Biochemist: The target is a molybdenum cofactor carrier from Geobacteraceae, possibly a single domain of it: MMLKKVISGGQTGVDRAGLDAAMDAGIPVGGCCPKGRKSEDGTIPDIYPLQELSTTQYHIRTEKNVVESDGTLILNKGPLTQGTKATYEYTQQHHKAYLIVQLDAEQMIDPAQVVRWIEGQQIRVLNVAGPRESKFPEGIYREASLYLGKVFSMLKEDH

The starting binder is a 120-residue nanobody: QVQLQESGGGLVQAGGSLRLSCAASGSLSGLRAMGWYRQAPGKQRELVAAITKGGITYYANSVKGRFTISRDNAANTVYLQMNSLKPEDTAVYYCNVFFRNYSGKHKDYWGQGTQVTVSS

Folding the sequences together gives this model.
């Protein structure tokens, strides 16, 4: 398997789903988090091996995760806003590979297409980003976890 | 709802070895990881080693190369092999089971703790 590591910022929602789905699939995880291991649900649990930065600012963590990955996978619903938009903008600024999966699209990119993108871009370190849990009344964590579980399961089955 | 049965602690001379075990039973759906934390007198509890449902391991820097965590998935039992023990490894070692629900909220279950004492 070419993919060696999944990283995120450790925030609720898509960030956490990426780490959890990767762990379930036996893929190493990492990434950067703000000083104090901050997230909207409190302190990020120690089980997530994230590098704590010296700053409390989320955007610095977000930029670092983009730059230190080979590509960024964004799972999104609705318009790109806030930290998810910032992630997209950082991929543009730094000329990094990206893919946006719009989970509420009529013809959503399927997991097999994501696998082909990962392989085609030769991604070894994948950054996962998207909205935090509180952005939606129904959340996004469960939906993202199921989607990413399929992606990572397909990658693992080839080995 | 979750029961943890720990064993394997004790007194050992520096350079010696111990093997801890922790068996989890009860309602185990949602289990993401198992492992050990330790707490020495006057110190905060710290993560020592963990192993995820998918088999990924994590170690504190202070124990890398000396400790090995492993898991028997069928028995929901985790083992910590502690080699080349040092006096600074002296602590109460707590088994930890980490759960996450469908909305991403977590819950930890803790064992009662097992004393490990390493004499010089």
């Amino acid at each position: 398997m070419m993919l060696k590591k999944v990283i995120s910022g450790g925030q609720t929602g898509v960030d956490r789903a990426g780490l959890d789905a990767a762990m379930d699939a036996g893929i190493p995880v990492g990434g950067c988090c703000p000083k104090g291991r901050k997230s909207e649900d409190g302190t990020i649990p120690d089980i997530y091996p994230l590098q704590e930065l010296s700053t409390t600012q989320y955007h610095i963590r977000t930029e670092k995760n983009v730059v230190e990955s080979d590509g960024t996978l964004i799972l999104n619903k609705g318009p790109l806003t806030q930290g998810t938009k910032a992630t997209y903008e950082y991929t543009q600024q730094h000329h990094k590979a990206y893919l946006i999966v719009q989970l509420d699209a009529e013809q959503m990119i399927d997991p097999a297409q994501v696998v082909r993108w990962i392989e085609g871009q030769q991604i070894r370190v994948l950054n996962v980003a998207g909205p935090r849990e509180s952005k939606f009344p129904e959340g996004i964590y469960r939906e993202a976890s199921l989607y990413l579980g399929k992606v990572f399961s397909m990658l693992k089955e080839d080995h | 709802q979750v029961q943890l049965q720990e064993s394997g602690g004790g007194l050992v001379q520096a350079g010696g070895s111990l093997r801890l075990s922790c068996a989890a039973s009860g309602s185990l759906s949602g289990l993401r990881a198992m492992g050990w934390y330790r707490q020495a007198p006057g110190k905060q509890r710290e993560l020592v080693a963990a192993i995820t449902k998918g088999g990924i391991t994590y170690y504190a820097n202070s124990v890398k190369g000396r400790f090995t965590i492993s898991r028997d998935n069928a028995a929901n039992t985790v083992y910590l092999q502690m080699n080349s023990l040092k006096p600074e490894d002296t602590a109460v070692y707590y088994c930890n089971v980490f759960f996450r629900n469908y909305s991403g909220k977590h819950k930890d279950y803790w064992g009662q703790g097992t004393q490990v004492t390493v004499s010089s």

Where do they meet?

Structural biologist: All structures and binding outcomes here are computed predictions, not measurements. Numbering is sequential along each chain, without an antibody scheme.

The site combines charged helical residues with largely nonpolar loops. Binder Arg32 in CDR1 forms a salt bridge with target Asp24. Binder Arg100 in CDR3 pairs with target Asp20, hydrogen-bonds to target Tyr48 and lies against the like-charged target Arg16. From CDR2, binder Thr52 meets target Met23, binder Ile56 covers target Gly26, Ile27 and Pro28, and binder Tyr58 rests on target Pro49. Binder Ala33 and Phe98 both contact target Ile47.

Biochemist: Call the best binder so far the parent. What is your verdict on giving it the substitution Lys53Ser?

Structural biologist: Neutral; predicted binding is about flat. This CDR2 lysine only grazes target Asp24, whereas serine hydrogen-bonds to it. Binder Arg100 also stops leaning on target Arg16. The new bond brings no evident net gain, so the parent stays.

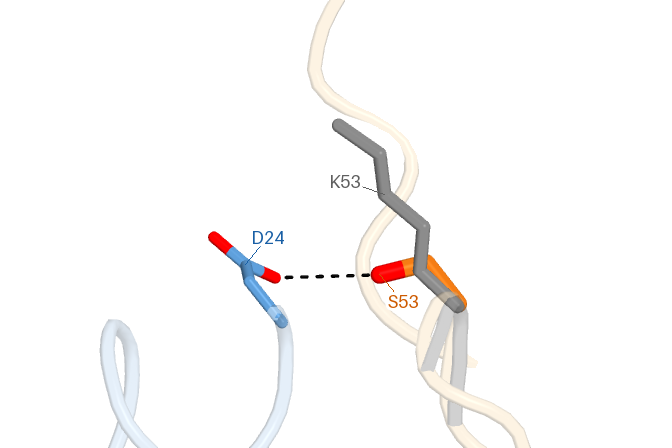
Lys53Ser beside target Asp24, with the old side chain gray, the new one orange and target residues blue. Throughout, dashed lines are the polar contacts of just the one model drawn; a bond that most other predictions lack is treated as absent in the text.

Biochemist: Which way does Ala33Gly+Gly54Ile+Phe98Tyr shift affinity?

Structural biologist: Downward; predicted affinity drops steeply. In the parent, Ala33 in CDR1 and Phe98 in CDR3 cover target Ile47, while Gly54 in CDR2 skims target Met23, Asp24 and Gly26. The variant cannot be placed reliably. Removing a methyl and adding a hydroxyl might spoil the nonpolar patch, or isoleucine might crowd the target, but none can be singled out.

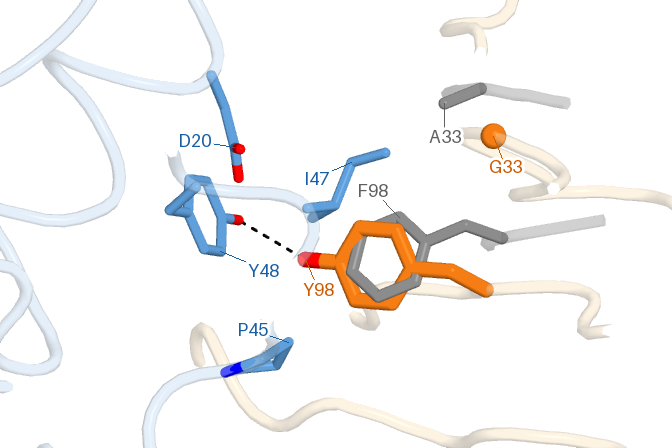
Phe98Tyr and Ala33Gly with target Asp20, Pro45, Ile47 and Tyr48.

Biochemist: Is Gly54Leu favourable or unfavourable for binding?

Structural biologist: Unfavourable, by prediction, and no dependable binding arrangement emerges. Glycine lets CDR2 approach target Met23, Asp24 and Gly26 closely, so I infer that a side chain either lacks room or disturbs the loop's shape.

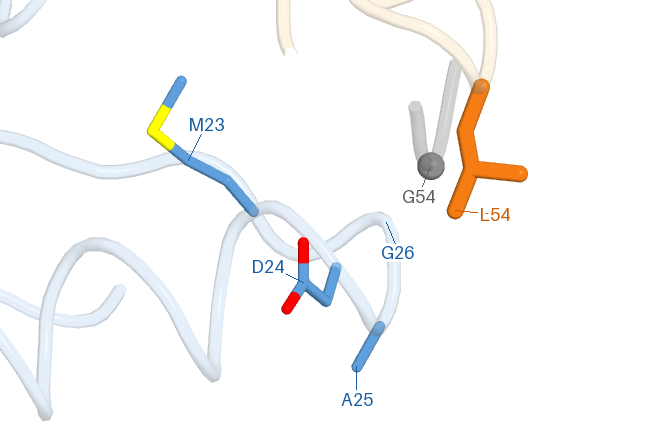
Gly54Leu with target Met23, Asp24, Ala25 and Gly26.

Biochemist: Would Lys53Gly+Tyr102Trp tighten or loosen the grip?

Structural biologist: Likely neither, as modelled. Glycine gives up the lysine's faint contact with target Asp24. In CDR3, tyrosine only brushes target Tyr141 and Arg142, while tryptophan settles against Arg142. The effects may be small or may cancel, and the starting design remains the parent.

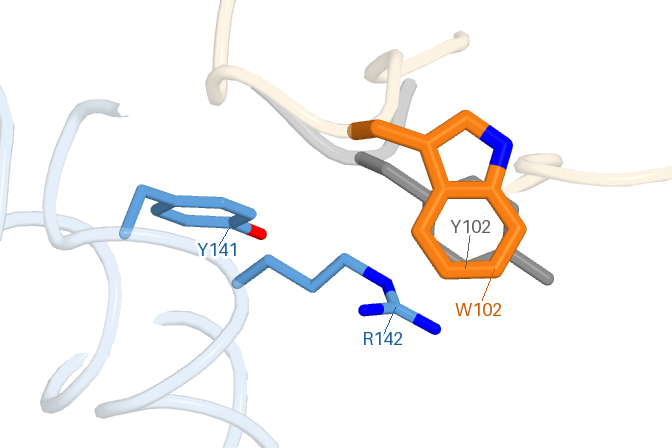
Tyr102Trp with target Tyr141 and Arg142.

Biochemist: Should Ile56Val+Tyr58Asn be considered a downgrade from the parent?

Structural biologist: No, a predicted upgrade, and it becomes the parent. Valine keeps the contacts with target Gly26, Ile27 and Pro28 and adds Met23. Asparagine still meets target Pro49 and gains a hydrogen bond to the backbone of target Ile47. Meanwhile, binder Arg100 leaves target Arg16, loses its bond to target Tyr48, lies against target Asp20 and bonds with target Asp24 and Tyr141. Smaller side chains may seat CDR2 better, though the credit belongs to the pair.

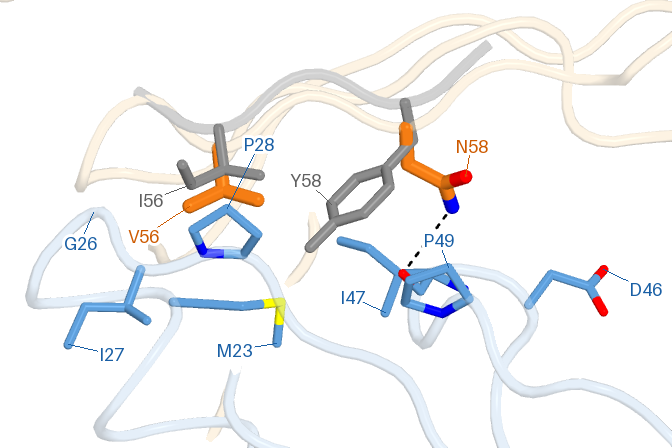
Ile56Val+Tyr58Asn with target Met23, Gly26, Ile27, Pro28, Ile47 and Pro49.

Biochemist: What verdict would you give Arg32Lys+Lys53Ser+Tyr102Phe?

Structural biologist: Very favourable; predicted binding rises greatly, and all three carry forward. The contacts hardly explain it. Lysine, like arginine in the parent, only grazes target Asp24, and serine adds a faint touch there. Phenylalanine rests against target Arg142, as tyrosine does in the parent.

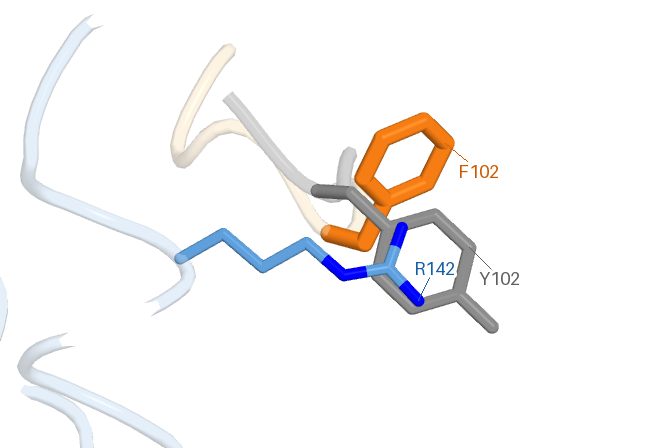
Tyr102Phe beside target Arg142.

Biochemist: In which direction does Gly54Arg move affinity?

Structural biologist: Sharply downward, in the prediction. Arginine replaces glycine's light contacts with a hydrogen bond to the backbone of target Asp24, but binder Thr52 loses its hold on target Met23. Since both leucine and arginine do worse, the trouble is probably bulk or backbone shape more than polarity.

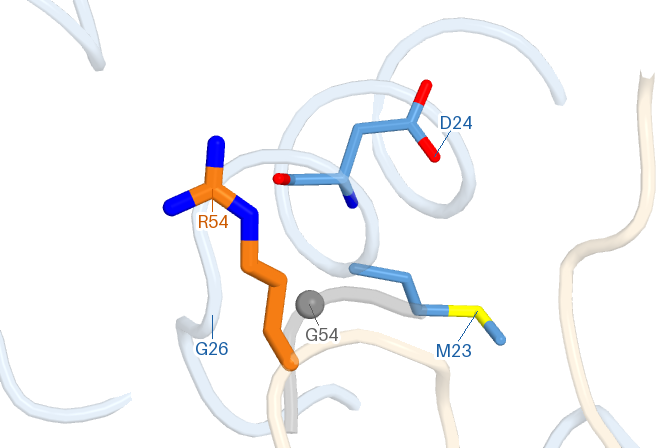
Gly54Arg with target Met23, Asp24 and Gly26.

Biochemist: Is the reversal Phe102Tyr favourable or unfavourable?

Structural biologist: Unfavourable for computed binding. Phenylalanine lies against target Arg142, whereas tyrosine now only skims it and target Tyr141. This isolates a contribution from binder Phe102, which stays, though it need not account for the whole earlier gain. The hydroxyl may shift the ring or be costly to remove from water.

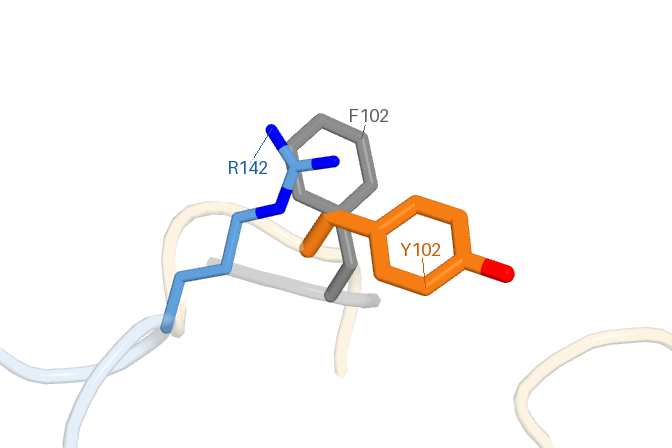
Phe102Tyr beside target Arg142.

Biochemist: Does Ser103Gly+Gly104Leu make the grip tighter or looser?

Structural biologist: Much looser, as predicted. Both CDR3 residues lightly touch target Tyr141 in the parent. The new glycine keeps that touch but loses serine's faint one with target Glu133, and leucine finds no lasting partner. Elsewhere, binder Lys32 gains contact with target Asp20, and binder Leu47 and Ala50 with target Ile47, while binder Arg100 loses its bonds to target Asp24 and Tyr141. Moving the glycine may upset the loop's turn, but these mixed changes do not settle the cause.

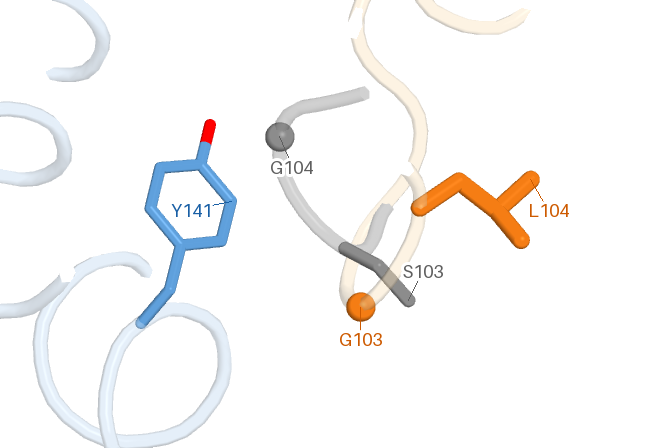
Ser103Gly+Gly104Leu near target Tyr141.

Biochemist: Would you count Ser53Asn+Val56Leu+Gly104Ile as a downgrade?

Structural biologist: Yes, a large predicted downgrade. The parent's Val56 fits against target Gly26 and Ile27, while its Ser53 and Gly104 brush target Asp24 and Tyr141, respectively. All three substitutions add bulk, so crowding is plausible, but the modelled complex is too uncertain to show it.

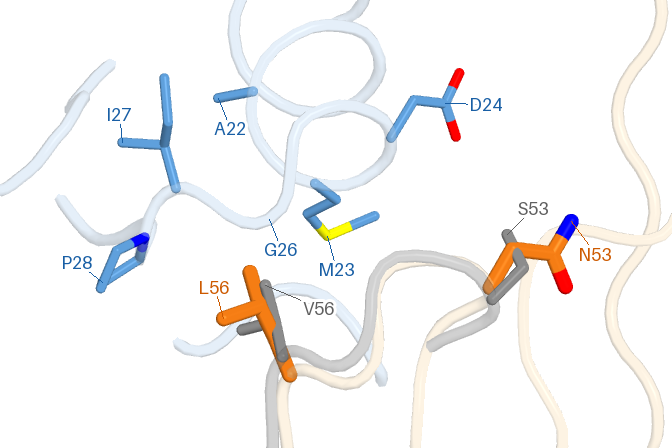
Val56Leu and Ser53Asn with target Met23, Asp24, Gly26, Ile27 and Pro28.

Biochemist: How would you judge Ser53Asn+Asn58Tyr?

Structural biologist: Strongly unfavourable; predicted binding falls a long way. Binder Asn53 only grazes target Met23 and Asp24. Tyrosine keeps the contact with target Pro49 and hydrogen-bonds to the backbone of target Val29. Other contacts appear too, including a backbone bond between binder Gly54 and target Met23, while binder Arg100 again lets go of target Asp24 and Tyr141. The larger residues may reseat CDR2; new hydrogen bonds alone evidently guarantee nothing.

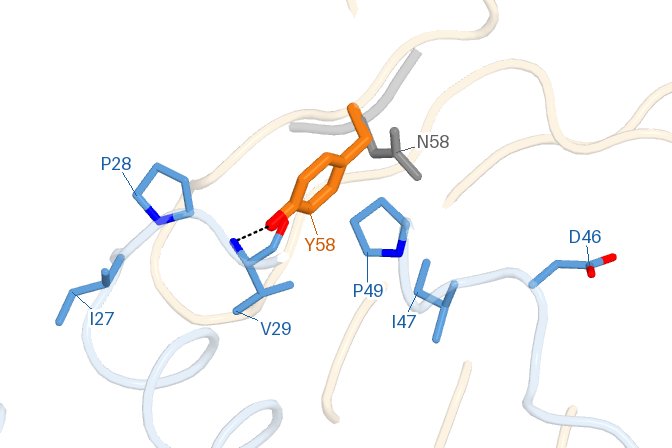
Asn58Tyr with target Pro28, Val29, Ile47 and Pro49.

Biochemist: What shift in affinity do you expect from Phe99Leu?

Structural biologist: Upward; predicted affinity rises, making this the parent. Neither side chain at this CDR3 position steadily contacts the target, so the effect is presumably indirect, through loop shape. Binder Lys32 now rests against target Asp20 and Met23, and binder Thr52 hydrogen-bonds to that methionine's backbone. Binder Arg100 loses its bonds to target Asp24 and Tyr141 here too, so that loss alone cannot explain the earlier setbacks.

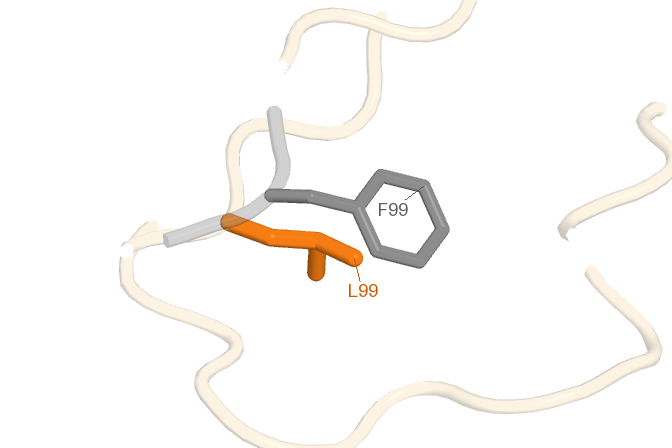
Phe99Leu, with no target residue close enough to be drawn.

Biochemist: Would you call Arg100Phe favourable or unfavourable?

Structural biologist: Highly unfavourable, by prediction. In this parent, arginine forms a salt bridge with target Asp20 and a hydrogen bond with target Tyr48, and lies against target Arg16 and Tyr141. Phenylalanine keeps only the Tyr141 contact, and binder Lys32 comes off target Met23. The polar interactions apparently outweigh any repulsion from the neighbouring positive charge.

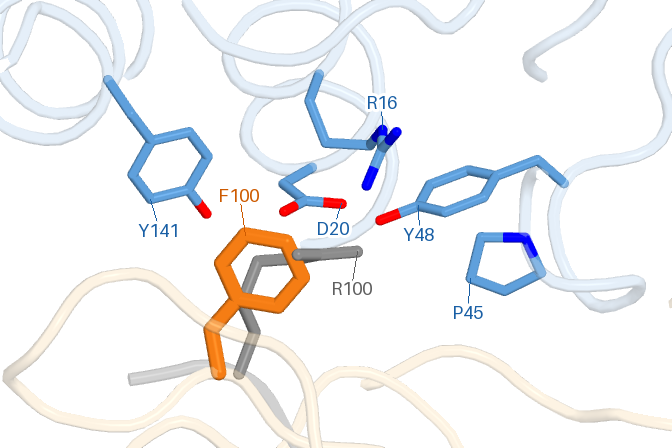
Arg100Phe with target Arg16, Asp20, Pro45, Tyr48 and Tyr141.

Biochemist: Would Gly54Ser+Phe102Ser tighten or loosen the hold?

Structural biologist: Loosen it greatly, according to the prediction, which yields no trustworthy placement. The parent's Gly54 shares a backbone hydrogen bond with target Met23, and its Phe102 covers target Arg142. Serine could distort the first contact and lacks the broad ring for the second, so either or both may be responsible.

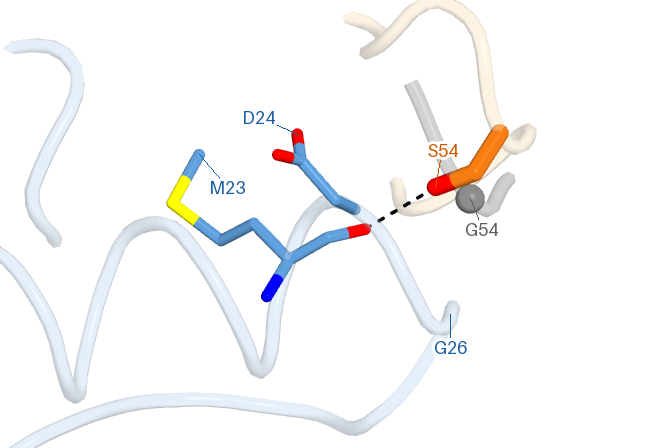
Gly54Ser with target Met23, Asp24 and Gly26.

Biochemist: Is Asn58Ser a step down from the parent?

Structural biologist: Yes, a big one in predicted binding. Asparagine lightly touches target Ile47 and Pro49, while serine holds no consistent contact. It may be too short to reach, although such faint contacts poorly explain so large a drop.

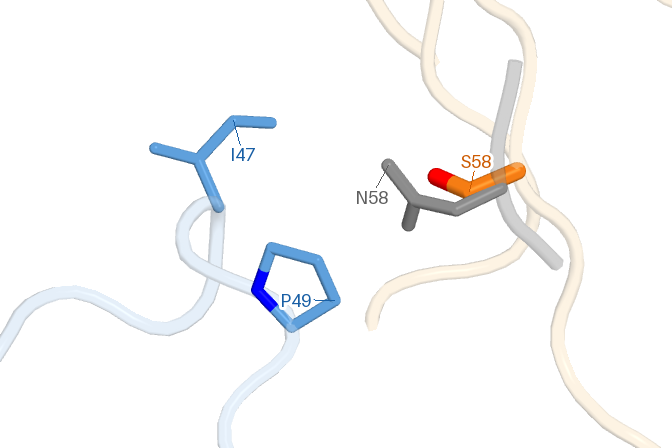
Asn58Ser with target Ile47 and Pro49.

Biochemist: What is your verdict on Lys32Leu?

Structural biologist: Favourable; predicted binding goes up, and leucine is kept. Lysine lies along target Asp20, Met23 and Asp24, forming a salt bridge with the last, while leucine retains only the Asp20 contact. However, binder Arg100 switches its salt bridge from target Asp20 to Asp24, bonds to target Tyr141 and moves clear of target Arg16. The binder's framework Leu47 also gains contact with target Ile47. Removing the lysine may free the aspartate for arginine.

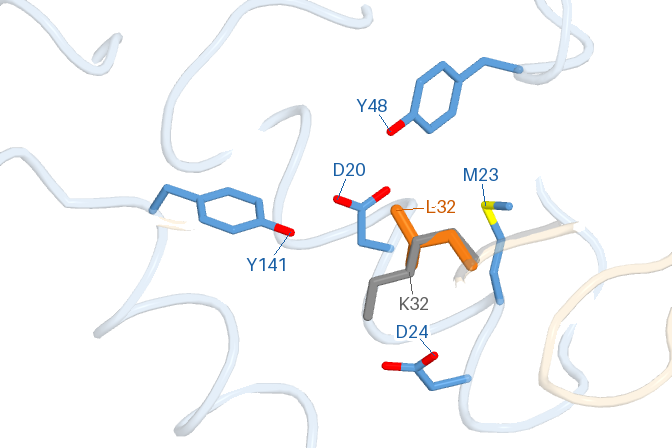
Lys32Leu with target Asp20, Met23, Asp24, Tyr48 and Tyr141.

Biochemist: Which design comes out best overall?

Structural biologist: The one carrying Arg32Leu+Lys53Ser+Ile56Val+Tyr58Asn+Phe99Leu+Tyr102Phe. It is predicted to bind far better than the start, with a confidently modelled interface. Its sequence is: QVQLQESGGGLVQAGGSLRLSCAASGSLSGLLAMGWYRQAPGKQRELVAAITSGGVTNYANSVKGRFTISRDNAANTVYLQMNSLKPEDTAVYYCNVFLRNFSGKHKDYWGQGTQVTVSS

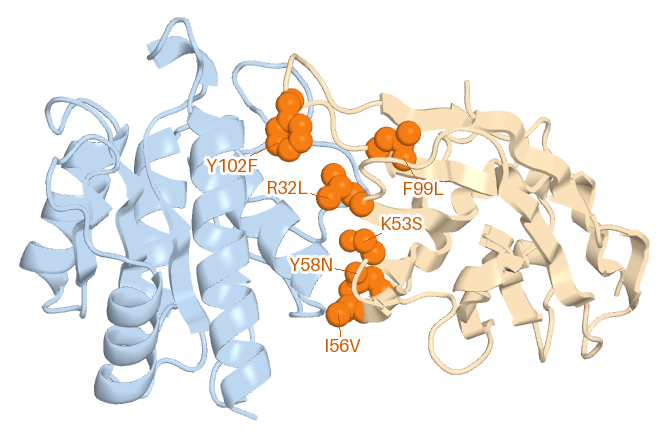
The whole final complex, with the target pale blue, the binder pale orange and side chains that differ from the start as orange spheres.

Biochemist: So what does this target want from a binder?

Structural biologist: The predictions favour a compact CDR2. Binder Thr52 and Gly54 hydrogen-bond to the backbone of target Met23, binder Ser53 bonds to target Asp24, and binder Val56 covers target Gly26 through Pro28. A medium-sized polar residue, binder Asn58, suits the spot beside target Pro49. Around target Ile47, the binder's Ala33, Leu47, Ala50 and Phe98 form a nonpolar cluster, though none is varied alone.

In CDR3, they favour a positive Arg100 near the target's aspartates and a plain aromatic Phe102 against target Tyr141 and Arg142. Binder Lys105 adds a hydrogen bond to the backbone of target Asp41, and binder His106 bonds to target Asp20 and Tyr141. Leucine is preferred at binder positions 32 and 99, probably for indirect reasons.

They argue against replacing the binder's Gly54, shortening Asn58 to serine, exchanging Arg100 for phenylalanine or restoring the hydroxyl at 102. Extra bulk at binder positions 53, 56, 58 and 104 also looks risky, although that evidence comes only from combined substitutions.